Researcher: Where a protein surface mixes greasy side chains with charged ones, a binder must cover the first without cutting the second off from water and partners. Our target is an Sm domain-containing protein from the TACK group, possibly just one domain of it.

The target sequence is: MMPSNPLIKELNLLIDKEVTVELRDGSKLRGVLKAVDPSNLNLVLSDIMIGKDLYSKIVFSGENIRAIYLKAIKFDMSELRRRLERVFPKMVHYKVDERAIIVMDKFRVTEDGVEGEPGPILERVRRVYDDYMRELKGQV

The starting minibinder is: MSEAELYLKLLQKYFEALRKNPNDPELRAAFAELVAEAIEDQRDNPEFLREMRRRLRDFYAEMSQ

Modelled complex:
Amino acid sequence: MMPSNPLIKELNLLIDKEVTVELRDGSKLRGVLKAVDPSNLNLVLSDIMIGKDLYSKIVFSGENIRAIYLKAIKFDMSELRRRLERVFPKMVHYKVDERAIIVMDKFRVTEDGVEGEPGPILERVRRVYDDYMRELKGQV
Amino acid sequence: MSEAELYLKLLQKYFEALRKNPNDPELRAAFAELVAEAIEDQRDNPEFLREMRRRLRDFYAEMSQ
Repeated sequence: MMPSNPLIKELNLLIDKEVTVELRDGSKLRGVLKAVDPSNLNLVLSDIMIGKDLYSKIVFSGENIRAIYLKAIKFDMSELRRRLERVFPKMVHYKVDERAIIVMDKFRVTEDGVEGEPGPILERVRRVYDDYMRELKGQV
Repeated sequence: MSEAELYLKLLQKYFEALRKNPNDPELRAAFAELVAEAIEDQRDNPEFLREMRRRLRDFYAEMSQ
């Protein structure tokens, strides 16, 4: 079996993620990558706004593609701490050595997720985390 | 610690915060949301509901003076 092309692996990881496609003329379009042909970089984006029009799918010729960007998510522990503090007043503290926020001395929040005994209060913590992550992933 | 005990602990922290900033709209909204969630989650726990109602009644009476 021939060695796999690392580019193919990286392109497949972009599937179903919001990307920005830079065209040869320098213009940039944002959409969700639904398909890519690794041999020619023909690709399909979905949910693309051009002017006032929303397109469910656009197929691009790979020869017009200059770059495909996936924006890095910049996690801000201080902002998440502030959001948790609004919901759990004076029950939130930060453990520097673990890079973790502790809520009600029972729930541990890191950039990787929320841990603790299952129950409605854990779900309240998780809702704050998920709302933050959703907002963060929606930033351009 | 039980979920009921966690709710009561959290409720107490909200009372402390509201005493300091009684007209903060975000704090008041979060407080109302907590109370509604606790009632729904613990609706089969009459001992908790009785205790929570008592604490709420005492808090509102305190804030009206």

Modeller: None of these binders has been made or assayed; structures and binding effects alike are computed. Each trial is compared with the template, the best design so far. The starting one has no reliable position on the target, so its residues have no assignable contacts.

Researcher: Quick sanity check on L6->A in the binder's first helix with E37->M in its second: gain, loss, or wash?

Modeller: A predicted loss, and the template stays. With no settled pose, I can't say whether the smaller side chain or the missing charge is responsible.

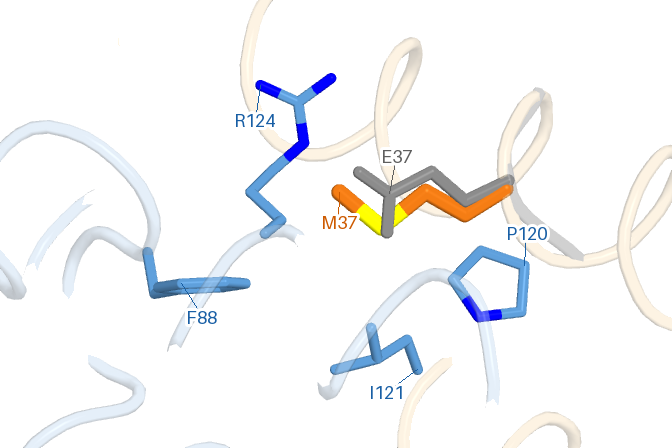
E37->M near target F88, P120, I121 and R124, with the old binder laid onto the new pose; in close-ups, old side chains are gray, new ones orange and target residues blue. These views use one predicted model apiece and draw its polar contacts as dashes; the text goes by what most predictions agree on, which may be fewer bonds.

Researcher: Is K9->G, in the first helix, something I'd regret ordering, binding-wise?

Modeller: Probably; predicted binding gets worse. There are no contacts to read, but glycine's flexibility may destabilize the helix.

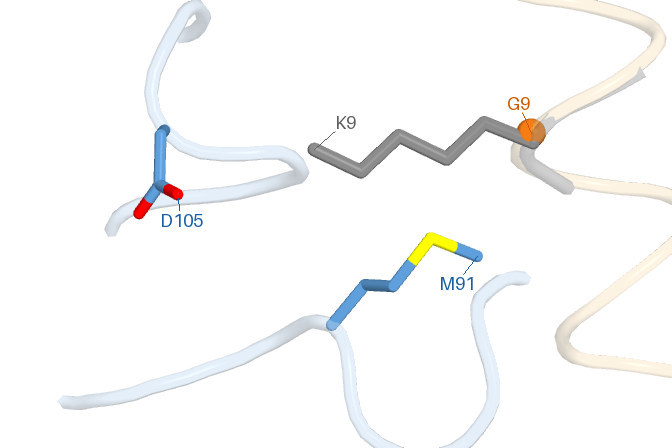
K9->G with target M91 and D105.

Researcher: Do E3->D and Y7->A, both early in that helix, weaken or strengthen the association?

Modeller: They are predicted to weaken it. One shortens an acid and the other removes a ring, but the binder remains unplaced and their effects can't be separated.

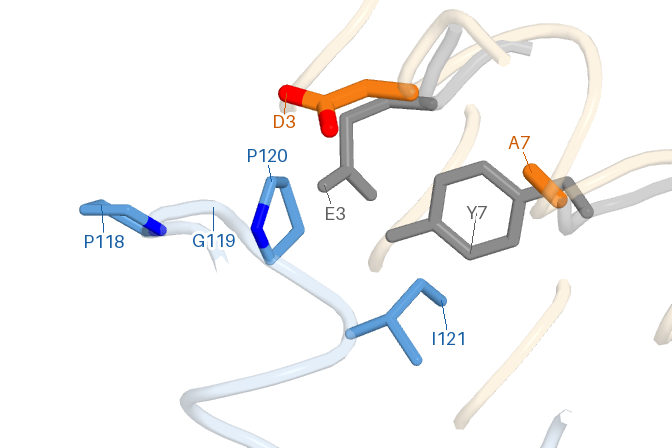
E3->D and Y7->A with target P118, G119, P120 and I121.

Researcher: Does D41->V, in the second helix, bind more tightly than the template?

Modeller: No, computed binding is essentially unchanged. Swapping this acid for a small hydrophobe yields no dependable pose, and we keep D41.

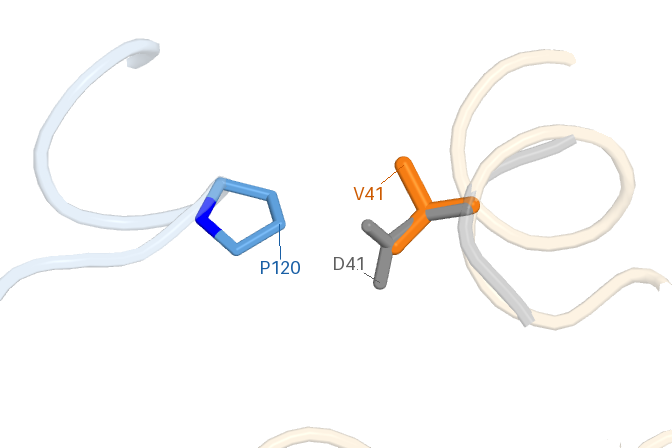
D41->V with target P120.

Researcher: Quick check on K9->L: gain, loss, or wash?

Modeller: A predicted wash, still without a clear pose, so K9 stays. Leucine and lysine both suit helices, which may matter more here than charge.

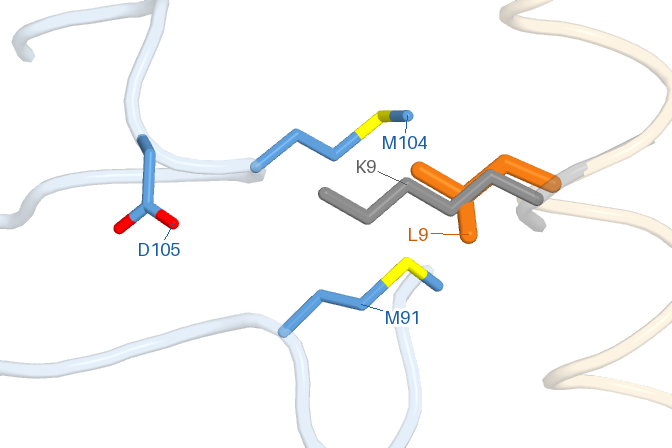
K9->L with target M91, M104 and D105.

Researcher: Would I regret ordering E3->N?

Modeller: Not really; expected binding is about the same, and we keep E3. That charge seems dispensable while the binder has no defined position.

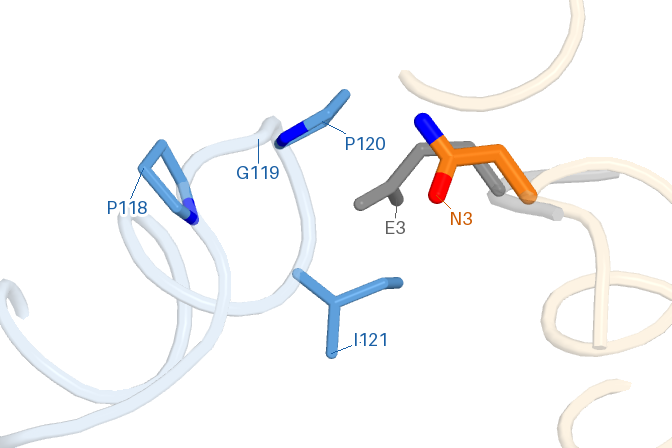
E3->N with target P118, G119, P120 and I121.

Researcher: Does A17->M, later in the first helix, weaken or strengthen the association?

Modeller: It weakens it in the prediction. Methionine may need more room than is available, though no trustworthy pose shows that.

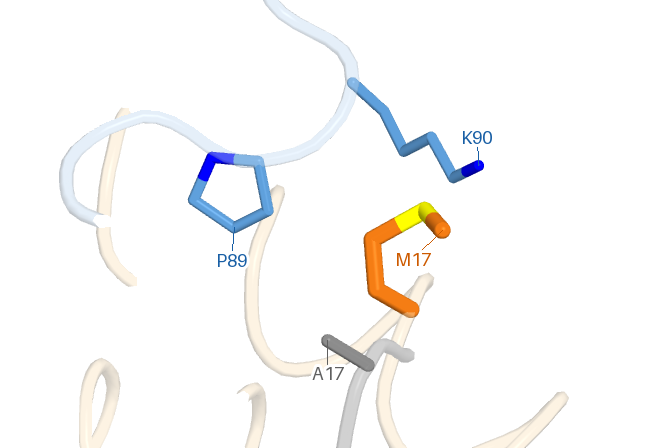
A17->M with target P89 and K90.

Researcher: Does Y14->R, midway along that helix, bind more tightly than the template?

Modeller: No, modelled binding is weaker. An aromatic ring gives way to a positive charge, with no firm contacts to explain the cost.

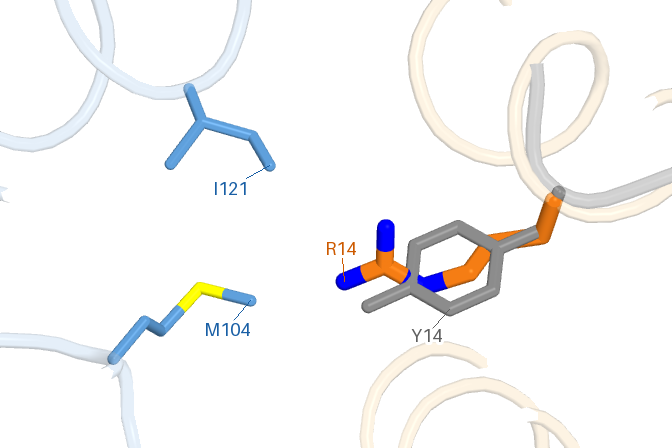
Y14->R with target M104 and I121, the old binder laid onto the new pose.

Researcher: And E3->V with Y14->E: gain, loss, or wash?

Modeller: A computed loss, again with the binder unplaced. Position 14 may dislike either charge, but the valine confounds this trial.

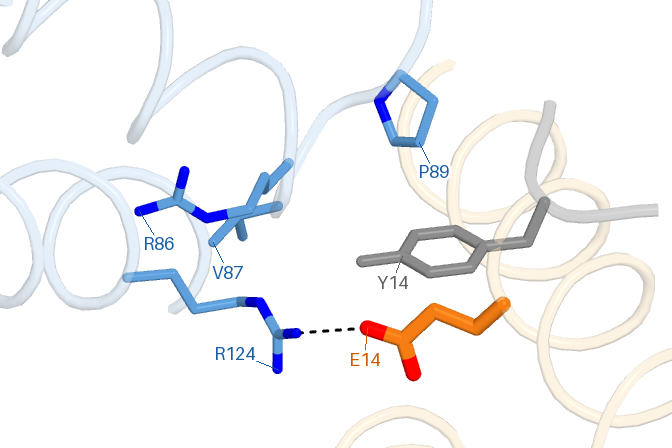
Y14->E with target R86, V87, P89 and R124.

Researcher: Is Y14->F something I'd regret ordering?

Modeller: No, it improves predicted binding and becomes the template. The binder now has a credible pose, with F14 against target V87 and P89. That nonpolar patch probably welcomes a ring without tyrosine's hydroxyl, which would also fit the poor showing of both charged replacements.

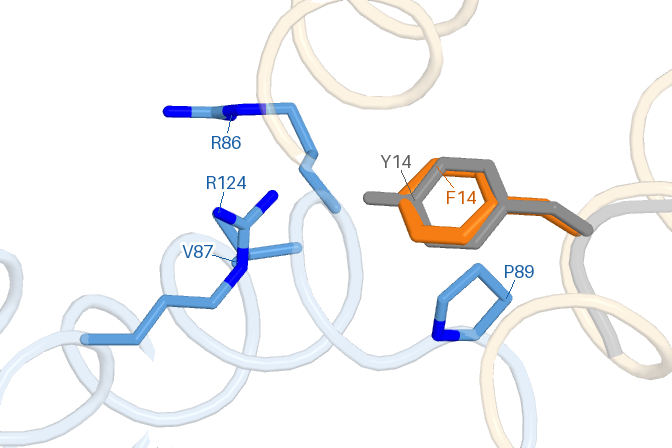
Y14->F with target R86, V87, P89 and R124.

Researcher: In this template, binder Y7 rests on target I121. Does Y7->K weaken or strengthen the association?

Modeller: It weakens it greatly in the prediction, and the pose becomes uncertain again. The ring likely covers I121 in a way that a flexible, charged chain cannot. We keep Y7.

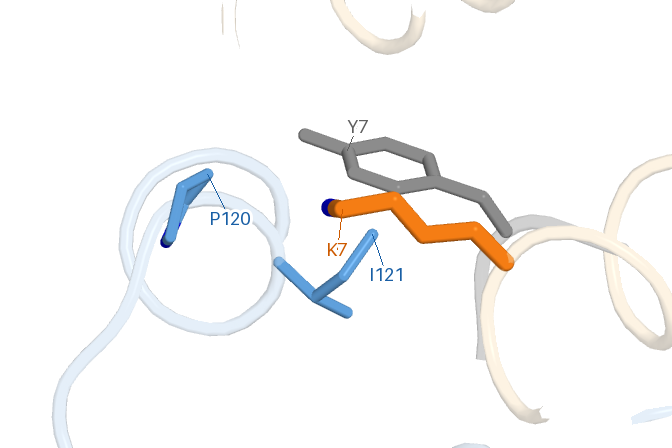
Y7->K with target P120 and I121, the variant laid onto the earlier design's pose.

Researcher: Binder A30, in the second helix, only grazes target R86 and R124. Does A30->N bind more tightly than the template?

Modeller: Yes, much more tightly by prediction, and it is carried forward. N30 hydrogen-bonds to the backbone of R86. Its amide apparently reaches a polar group that alanine's methyl could not satisfy, and a backbone partner offers a steadier anchor than a mobile side chain.

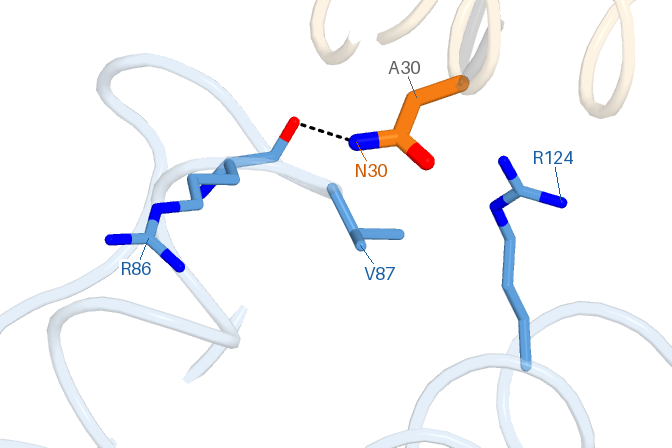
A30->N with target R86, V87 and R124.

Researcher: Binder K9 lies against target M91. Quick check on K9->P: gain, loss, or wash?

Modeller: A predicted loss, so K9 stays. Proline hardly reaches M91, although binder L10 picks up that contact and E3 gains one with target I121. Proline lacks the backbone NH that a helix needs. With glycine also unfavorable and leucine neutral, I infer that this position mainly needs to stay helical.

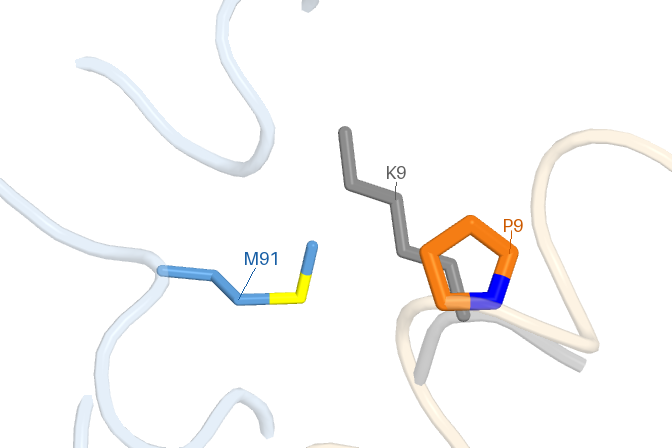
K9->P with target M91.

Researcher: Binder L10 sits on target F88 and M104, while E26, in the second helix, touches target R86 and forms a salt bridge with it. Would I regret L10->Q with E26->L?

Modeller: Probably; predicted binding gets far worse, and neither mutation is kept. No reliable pose survives. Putting an amide on a greasy patch and removing an arginine's partner could each be costly, and this trial can't apportion the damage.

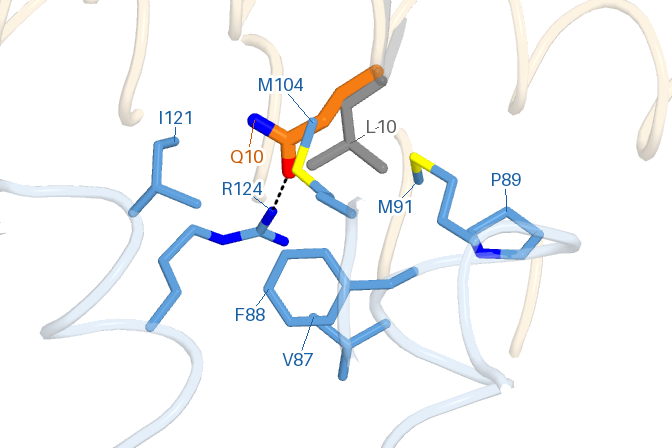
L10->Q with target V87, F88, P89, M91, M104, I121 and R124.

Researcher: Binder L6 contacts target M104, K106 and I121, and L10 contacts F88 and M104. Do L6->M and L10->I weaken or strengthen the association?

Modeller: They strengthen it in the model, and both enter the template. M6 keeps those partners and adds F107, while I10 adds M91 and I121. A longer, flexible chain and a differently branched one seem to fit this hydrophobic surface more fully, though neither can be credited alone.

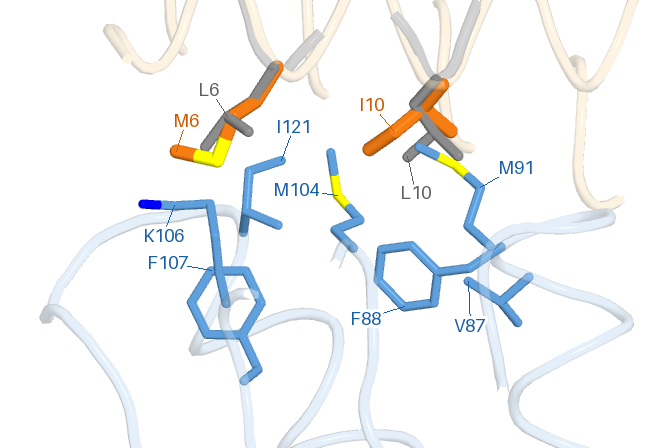
L6->M and L10->I with target V87, F88, M91, M104, K106, F107 and I121.

Researcher: Binder E3 now lies along target G119 and P120 and hydrogen-bonds to the backbone of I121, whose side chain meets Y7. Does E3->D with Y7->Q bind more tightly than the template?

Modeller: No, computed binding is far weaker, so the template stands. D3 retains only P120, without the hydrogen bond, and Q7 just brushes P120 and I121. Every replacement of Y7 has accompanied a predicted loss, so I suspect the missing ring, but the shorter acid may contribute.

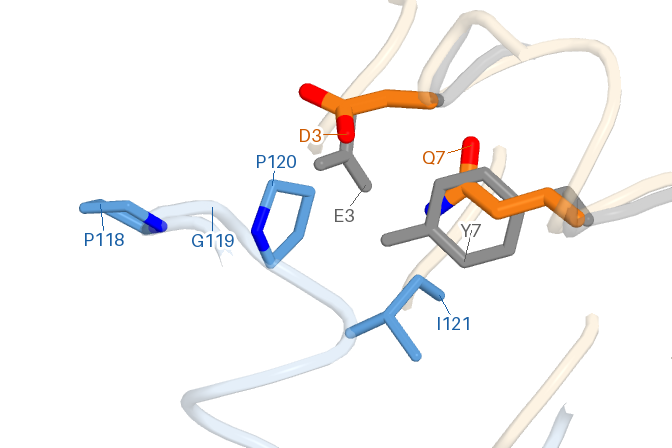
E3->D and Y7->Q with target P118, G119, P120 and I121.

Researcher: Binder K20, at the end of the first helix, has no lasting target contact. K20->E: gain, loss, or wash?

Modeller: A predicted gain, and the new template. E20 forms a salt bridge with target K90. Binder E16 also comes to rest on K90, while K13 leaves target P89. Reversing the charge plausibly replaces repulsion between lysines with attraction.

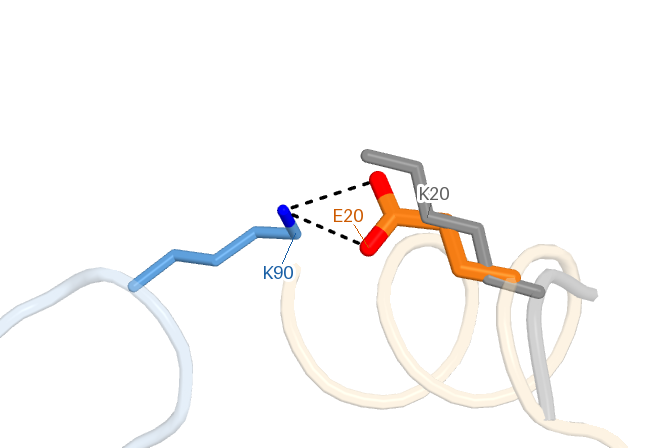
K20->E with target K90.

Researcher: Binder D44, in a loop, has no steady target contact either. Would I regret ordering D44->G?

Modeller: Not really; expected binding is about unchanged, and we keep D44. The glycine also stays clear of the target, which probably explains the indifference. Binder K9 gains contacts with target M91 and M104, without evident benefit.

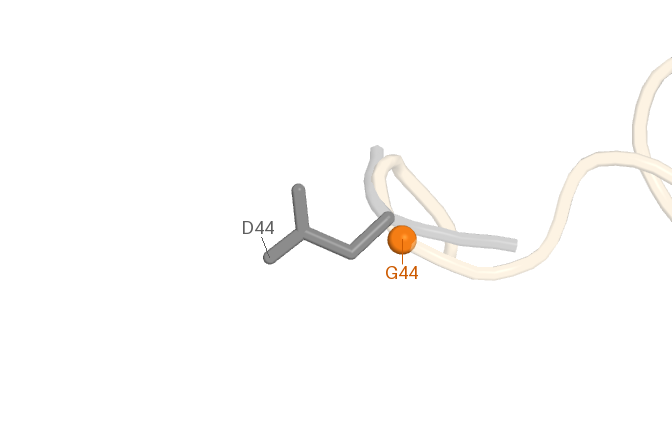
D44->G, with no target residue close enough to be drawn.

Researcher: Which design comes out best overall?

Modeller: The one carrying L6->M, L10->I, Y14->F, K20->E and A30->N. It is predicted to bind far better than the start, with a confidently modelled interface.

Its sequence is: MSEAEMYLKILQKFFEALRENPNDPELRANFAELVAEAIEDQRDNPEFLREMRRRLRDFYAEMSQ

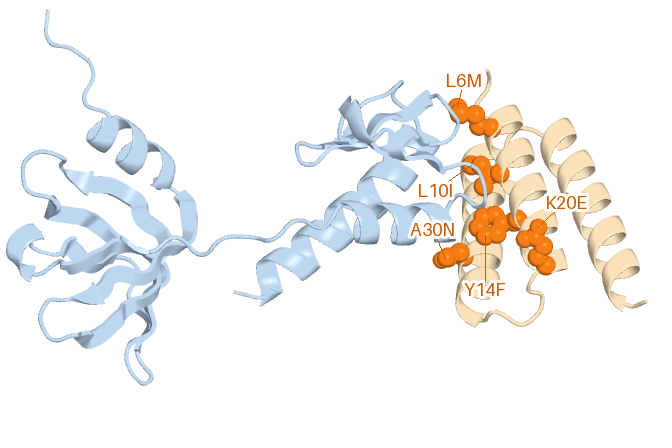
The whole final complex, with the target pale blue, the binder pale orange and side chains that differ from the start as orange spheres.

Researcher: So what does this target want from a binder?

Modeller: The predictions favor a largely nonpolar face on the first helix. Binder M6 and I10 share target M104 and I121, with M6 extending to K106 and F107, and I10 to F88 and M91. Position 7 favors keeping its aromatic ring on I121, and position 14 favors phenylalanine over V87 and P89. Alanine at 17, beside P89, is preferred to methionine.

Around that face, they favor polar partners for the target's basic residues: the amide of binder N30 for the backbone of R86, and an acid at 20 for K90. Binder D24 and E26 also form salt bridges with R86, and E37 with R124 and R127, though no trial isolates their worth.

The predictions argue against charge at binder positions 7 and 14, glycine or proline at 9, and lysine facing target K90. They also disfavor the paired mutations that shrank L6 while removing the acid at 37, or made position 10 polar while removing the acid at 26.